Interviewer: The target is a high mobility group protein from Plasmodiidae: MYIYYILSSVLYMSSYIFYEFVSKQIDKMATKTQKKVIKKQNKKKKKDPLAPKRALSAYMFYVKDKRLEIIQERPELAKEVAQVGKLIGEAWGQLTPAQKAPYEKKAELDKVRYSKEIEEYRKTKE

The starting nanobody, numbered sequentially like the target: DVQLQASGGGSVQAGGSLRLSCVASQNIDRYFYMGWYRQVPGSQRERVALIDDSGTDYAGSVEGRFTISRDNAKNSIYLQMNNLKPEDSAVYYCRANVYLSYWGQGTQVTVSS

Predicted starting complex, target first:
Amino acid sequence: MYIYYILSSVLYMSSYIFYEFVSKQIDKMATKTQKKVIKKQNKKKKKDPLAPKRALSAYMFYVKDKRLEIIQERPELAKEVAQVGKLIGEAWGQLTPAQKAPYEKKAELDKVRYSKEIEEYRKTKE
Amino acid sequence: DVQLQASGGGSVQAGGSLRLSCVASQNIDRYFYMGWYRQVPGSQRERVALIDDSGTDYAGSVEGRFTISRDNAKNSIYLQMNNLKPEDSAVYYCRANVYLSYWGQGTQVTVSS
């Protein structure tokens, strides 16, 4: 059970990274022209401090909130990242859709934030 | 969804004892911690005692006098309060930090000089 939750979280984060990679490859396979917009030598995995942070999932917002709640009362658990992460993953699986909804809303808002920031970032790299 | 019902409060003379109970509406097999908190009007709610799978933890002001315990068969946690002092007077709340954090309604404890 716990291993599946940890692996699912890692695979979910890896899926975000993989999605970005696939999207970039699709952009390179331009259907009409090479690149319609100003070409930019985008370095894969380049650390640009001005690049916007990726959107967080509903699960990641839940993890942040629950971890703070736990560490507030049990500060010694701050170092037990894997143990606490396992318990939080199991707890996420116990939530009903209604209980997940506030976190889904946070994730929707963060997607909007990211969409605006990535569009502005692309303009600065023209 | 989990509901918590706290009971066992009341009035007692200093030096006396009370036992608080907190019954959960359903079985809690997995949790991060459970505990007792207390609050006097105008102050922040403060932690009194916690219990989890690794043991118990107490506020310094109550250590040696209070004991938290759990009875899984009754879906309950308890706070045995001995050698009560007037400064222990407060509303006592139970908490269960499960997949969400749940609070009881509170039970009044009043300790007279």

Designer: All structures and outcomes here are model predictions, untested by experiment.

Interviewer: The first trial puts V98N into the binder's CDR3. What happens?

Designer: Predicted binding is weaker, so the starting design remains the template. V98 hydrogen-bonds to target K66 through its backbone, while the variant has no reliable placement. Asparagine could make that same bond, so the contacts leave this unexplained.

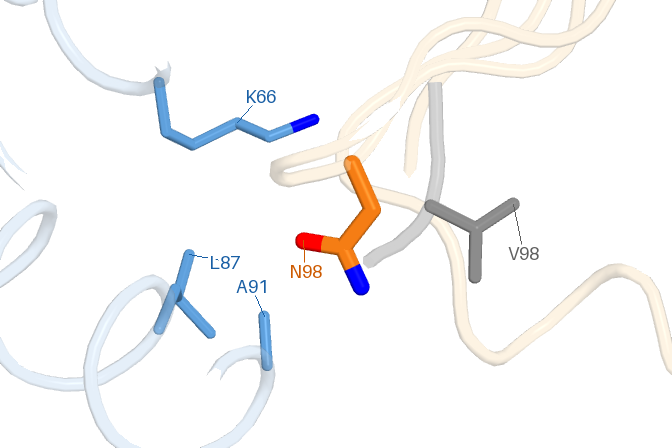
V98N on the template's pose near target K66, L87 and A91, with the old side chain gray, the new orange and target residues blue. Only one of the repeated predictions is pictured each time, with dashes for its possible hydrogen bonds; the text goes by what most predictions agree on, which may be fewer bonds.

Interviewer: And Y99N, next door?

Designer: It gives stronger predicted binding and joins the template. Asparagine gives up tyrosine's packing against target Q94 but keeps A91, L95 and the backbone bond to Y62. It adds hydrogen bonds to target K66 and Q99, suggesting that a small polar residue fits better.

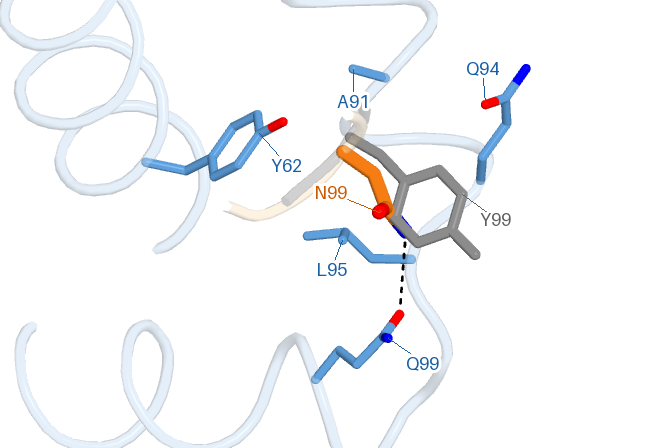
Y99N beside target Y62, A91, Q94, L95 and Q99.

Interviewer: What about L100F, also in CDR3?

Designer: Predicted binding weakens. Leucine lies against target L95 and Q99, whereas phenylalanine keeps only Q99. Binder N99 gains a bond to target Q94's backbone, apparently too little to offset the lost hydrophobic contact.

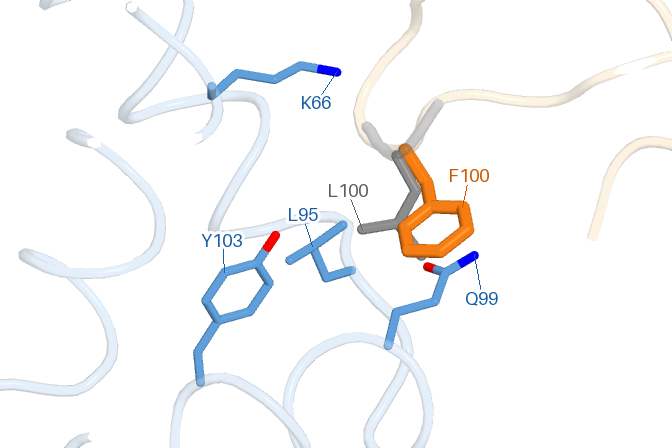
L100F with target K66, L95, Q99 and Y103.

Interviewer: Suppose Y33F in CDR1 comes with V98G and N99Y.

Designer: Together they weaken predicted binding. Without its hydroxyl, F33 loses the bond to target E69's backbone. G98 keeps its backbone bond, but restoring tyrosine at 99 removes that position's bonds to target K66 and Q99. Any of the edits could contribute.

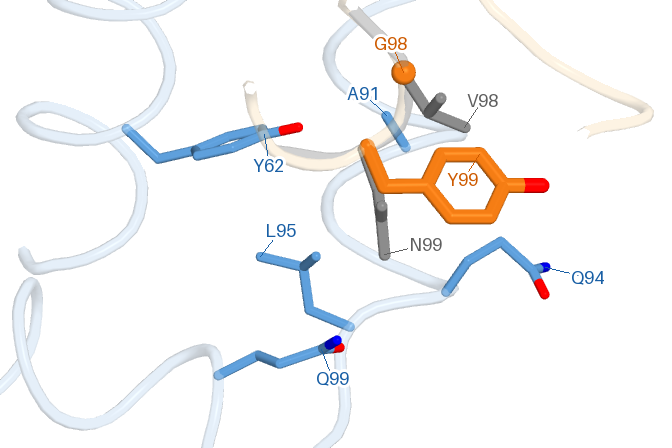
N99Y and V98G near target Y62, A91, Q94, L95 and Q99.

Interviewer: How about S54T in CDR2, with R95I and S101D in CDR3?

Designer: Predicted binding is much weaker, with no dependable pose. Isoleucine cannot replace R95's salt bridge to target E73, and D101 may put a negative charge near target E69. Threonine could in principle keep serine's bond to target R74, but the effects aren't separable.

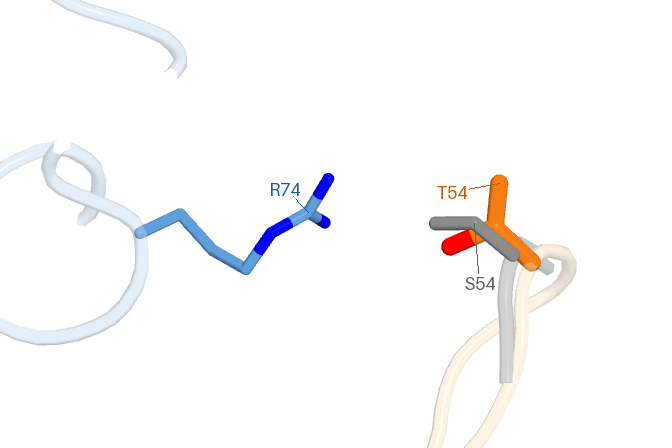
S54T on the template's pose, beside target R74.

Interviewer: And R95N, N97Y and Y102H, all in CDR3?

Designer: Again, far weaker predicted binding and no settled placement. The original residues supply the salt bridge to target E73 and hydrogen bonds to target K66 and Q99, respectively. Losing arginine's charge is a plausible cause, though not isolated here.

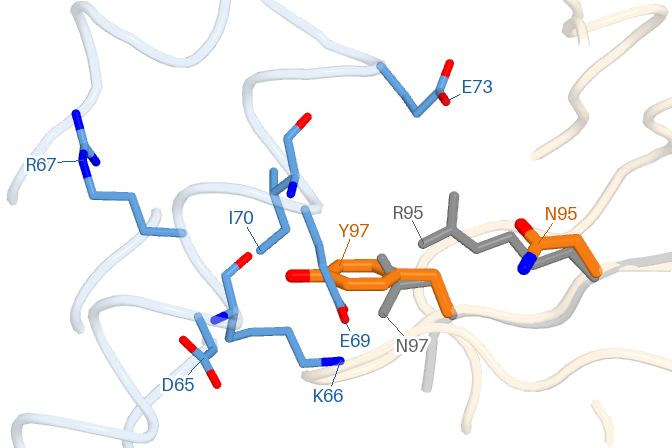
N97Y and R95N on the template's pose, among target D65, K66, R67, E69, I70 and E73.

Interviewer: What do V98W, N99Y and L100W do?

Designer: The prediction is weaker binding. The aromatic residues preserve the backbone bond at 98 and the packing at 100, but binder positions 99 and 102 lose their bonds to target Q99. Binder R47 also loses its salt bridge to target E73. Extra bulk doesn't seem to replace those polar contacts.

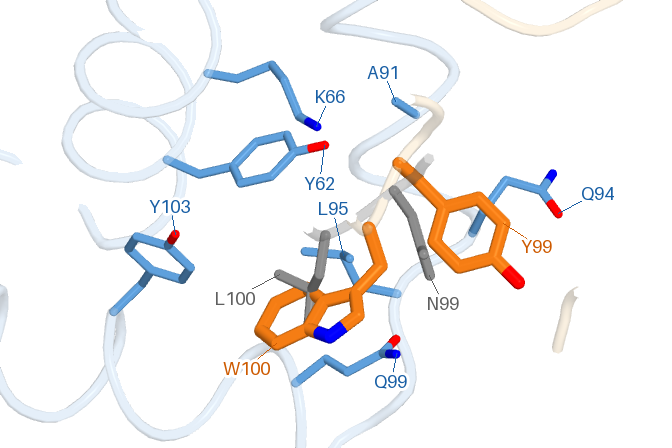
N99Y and L100W with target Y62, K66, A91, Q94, L95, Q99 and Y103.

Interviewer: Take S54R, R95Y and N97V.

Designer: Predicted binding becomes much weaker, and the pose is uncertain. R54 would bring a positive charge toward target R74, Y95 has no charge to pair with target E73, and valine's side chain cannot hydrogen-bond to target K66. Each might hurt.

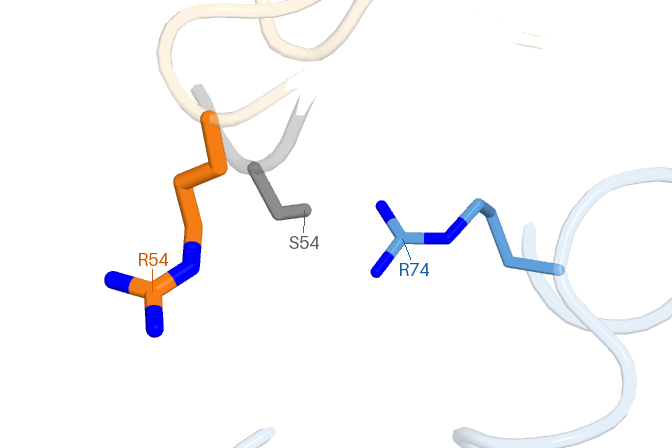
S54R on the template's pose, next to target R74.

Interviewer: What about R30Q in CDR1, with V98G and S101N?

Designer: This set makes predicted binding stronger, and all three edits enter the template. N101 hydrogen-bonds to target E69, which serine only grazed, and G98 retains the backbone bond. Binder Y33 trades its E69 bond for one to target E73 and packs against I70 and R74. These gains may outweigh losing R30's salt bridge to target E90 and binder Y37's contacts with E73.

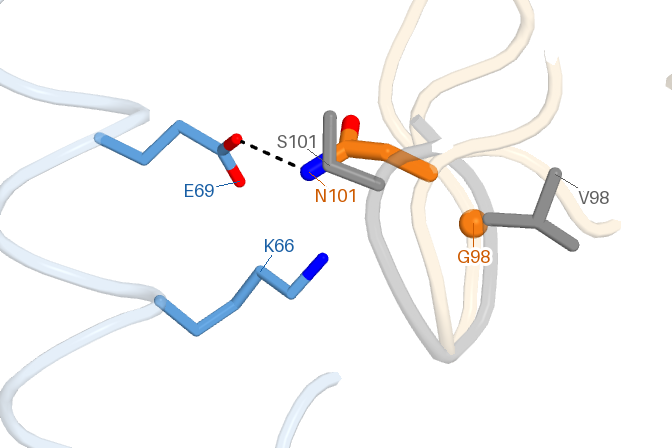
V98G and S101N beside target K66 and E69.

Interviewer: Then Y31F in CDR1, with D53S and S54T in CDR2?

Designer: Predicted binding is stronger, and the template takes all three. S53 bonds to target Q83, where aspartate had no steady partner. T54 keeps the bond to target R74 and adds packing against L77, plausibly through its extra methyl group. F31 only brushes target L87. The credit belongs to the set.

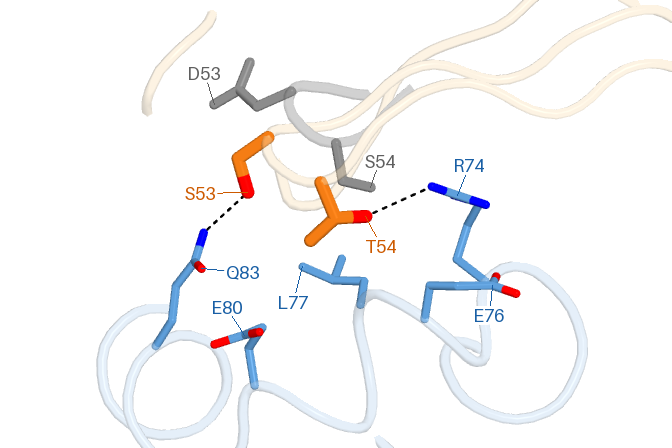
S54T and D53S near target R74, E76, L77, E80 and Q83.

Interviewer: What does R95A do alone?

Designer: It leaves predicted binding far weaker, without a reliable pose. In this template, R95 forms salt bridges with both target E69 and E73. Alanine offers neither charge nor reach, so this single edit suggests the arginine is an anchor.

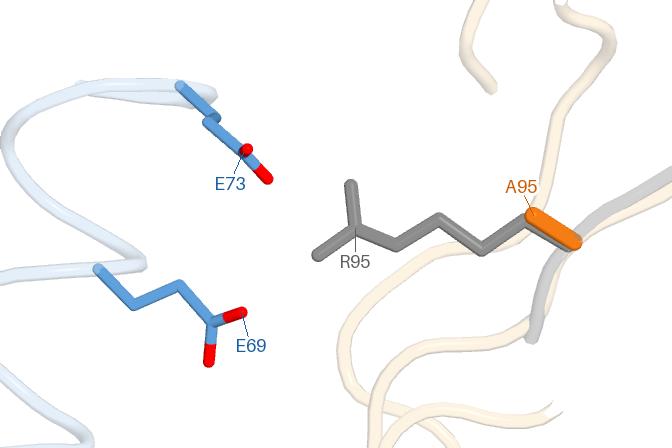
R95A on the template's pose, facing target E69 and E73.

Interviewer: And D29G and F32Y in CDR1, plus G55S in CDR2?

Designer: Much weaker binding is predicted. Y32 keeps phenylalanine's packing and adds a bond to target Y62, S55 bonds to target Q83, and G29 makes only light contact. But the pose shifts, costing binder D52, S53 and T54 their respective contacts with target L77, Q83 and R74. The new bonds apparently don't compensate.

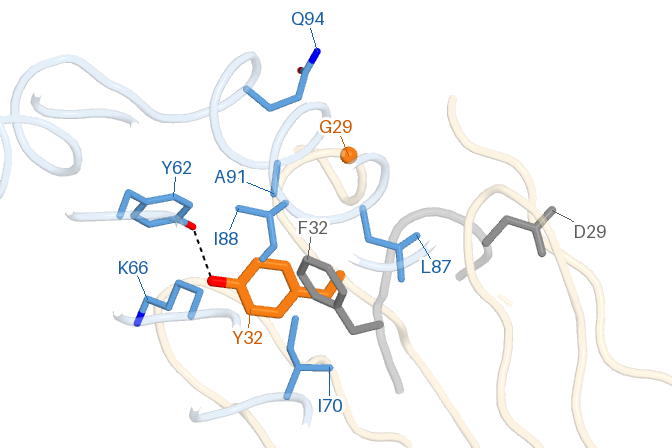
F32Y and D29G with target Y62, K66, I70, L87, I88, A91 and Q94.

Interviewer: How does N99I fare?

Designer: Predicted binding is far weaker. Isoleucine keeps asparagine's contacts and adds target Q94, but binder F32 loses target A91 and binder L100 loses target L95. A bulkier residue here may disturb its neighbours' packing.

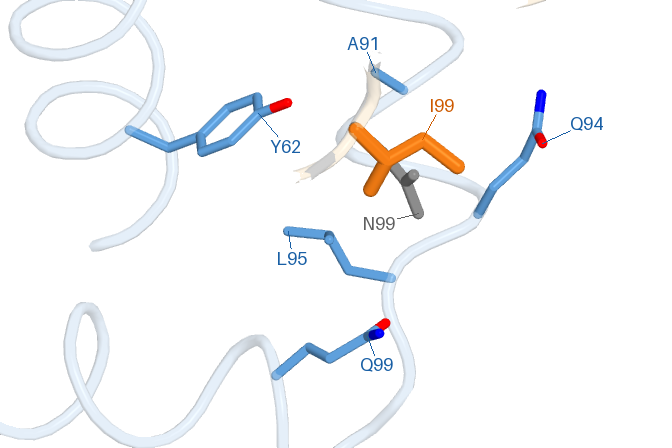
N99I among target Y62, A91, Q94, L95 and Q99.

Interviewer: What about D29E and Y33I in CDR1, with D57L in CDR2?

Designer: The result is much weaker predicted binding and no trustworthy placement. Both aspartates sit at the fringe, whereas Y33 lies against target I70, E73, R74 and L77 and bonds to E73. Losing its ring and hydroxyl is the likeliest cause, though the other edits could matter.

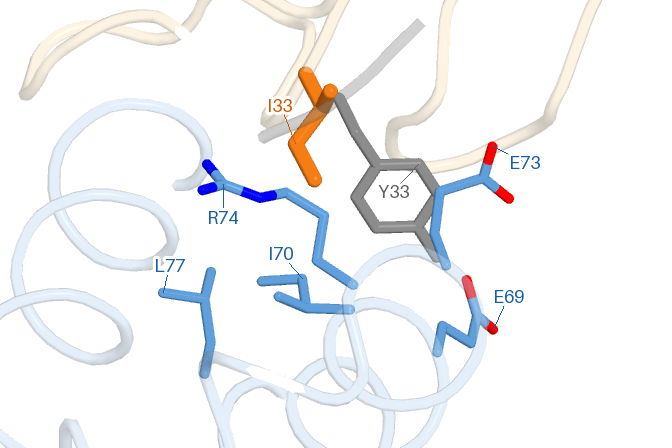
Y33I near target E69, I70, E73, R74 and L77.

Interviewer: And G98N?

Designer: It greatly weakens predicted binding and leaves the pose unresolved. Glycine, valine and tryptophan all keep the backbone bond to target K66, so size alone can't explain why asparagine fares poorly in both templates.

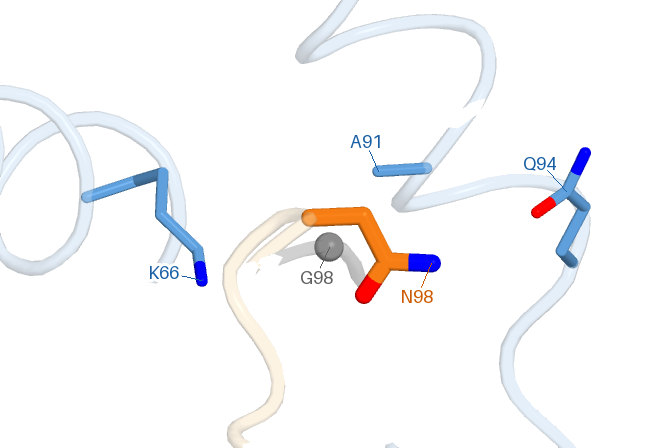
G98N on the template's pose, near target K66, A91 and Q94.

Interviewer: What happens with Q30G?

Designer: Predicted binding is about the same, and the template keeps Q30. Glutamine only skims target L87 and Q94, and glycine still skims L87, so this side chain probably contributes little.

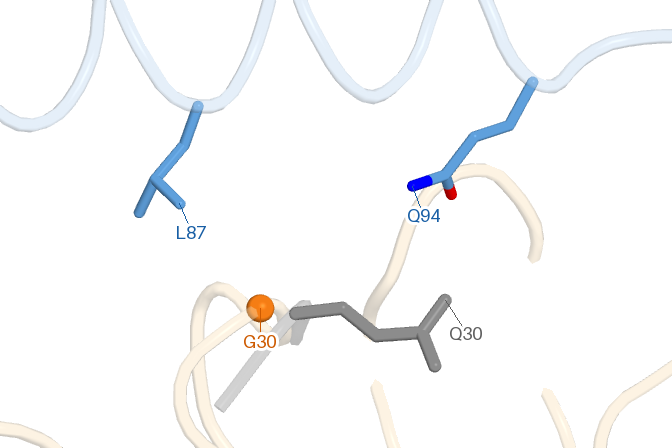
Q30G beside target L87 and Q94.

Interviewer: And R95Y by itself?

Designer: Predicted binding ends up much weaker. The salt bridges to target E69 and E73 disappear, the pose shifts, and tyrosine merely grazes target K53. Binder Y33 and T54 also lose their hydrogen bonds. A long side chain without the charge seems insufficient.

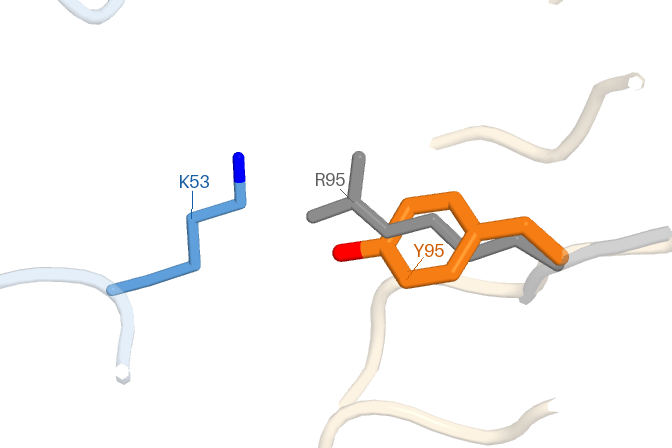
R95Y with target K53, with the old binder laid onto the new pose.

Interviewer: Which design is best overall?

Designer: The template carrying R30Q, Y31F, D53S, S54T, V98G, Y99N and S101N. Its predicted binding is far stronger than the start's, and its interface is modelled with confidence.

Its sequence is: DVQLQASGGGSVQAGGSLRLSCVASQNIDQFFYMGWYRQVPGSQRERVALIDSTGTDYAGSVEGRFTISRDNAKNSIYLQMNNLKPEDSAVYYCRANGNLNYWGQGTQVTVSS

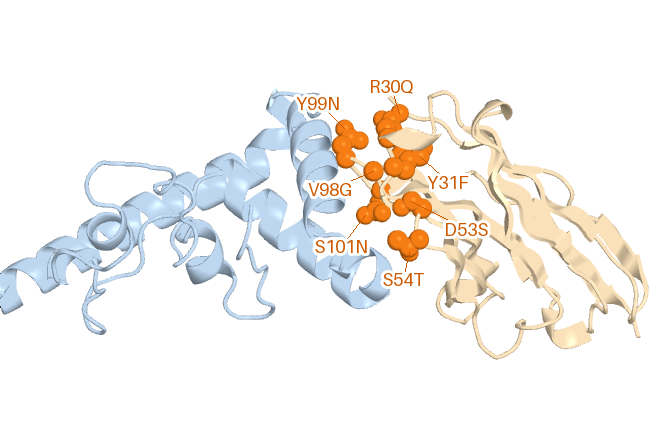
The final complex, with the target pale blue, the binder pale orange and side chains that differ from the start as orange spheres.

Interviewer: So what does this target want from a binder?

Designer: The predictions favor a positive charge at binder position 95, where arginine pairs with target E69 and E73. Neutral polar N97 and N101 add hydrogen bonds to E69, and N97 also reaches target K66. Two aromatics supply broad packing: F32 against target K66, I70, L87, I88 and A91, and Y33 against target I70, E73, R74 and L77.

In CDR2, they favor acidic D52 opposite target R74, with small hydroxyl-bearing S53 and T54 bonding to target Q83 and R74. In CDR3, G98 and N99 offer backbone bonds to target K66 and Y62, while L100 supplies hydrophobic contact with target L95.

They disfavor removing the charge at 95, asparagine at 98, tyrosine or isoleucine at 99, and phenylalanine at 100. Changes to F32 or Y33 also look risky, though those appear only in combination with other edits.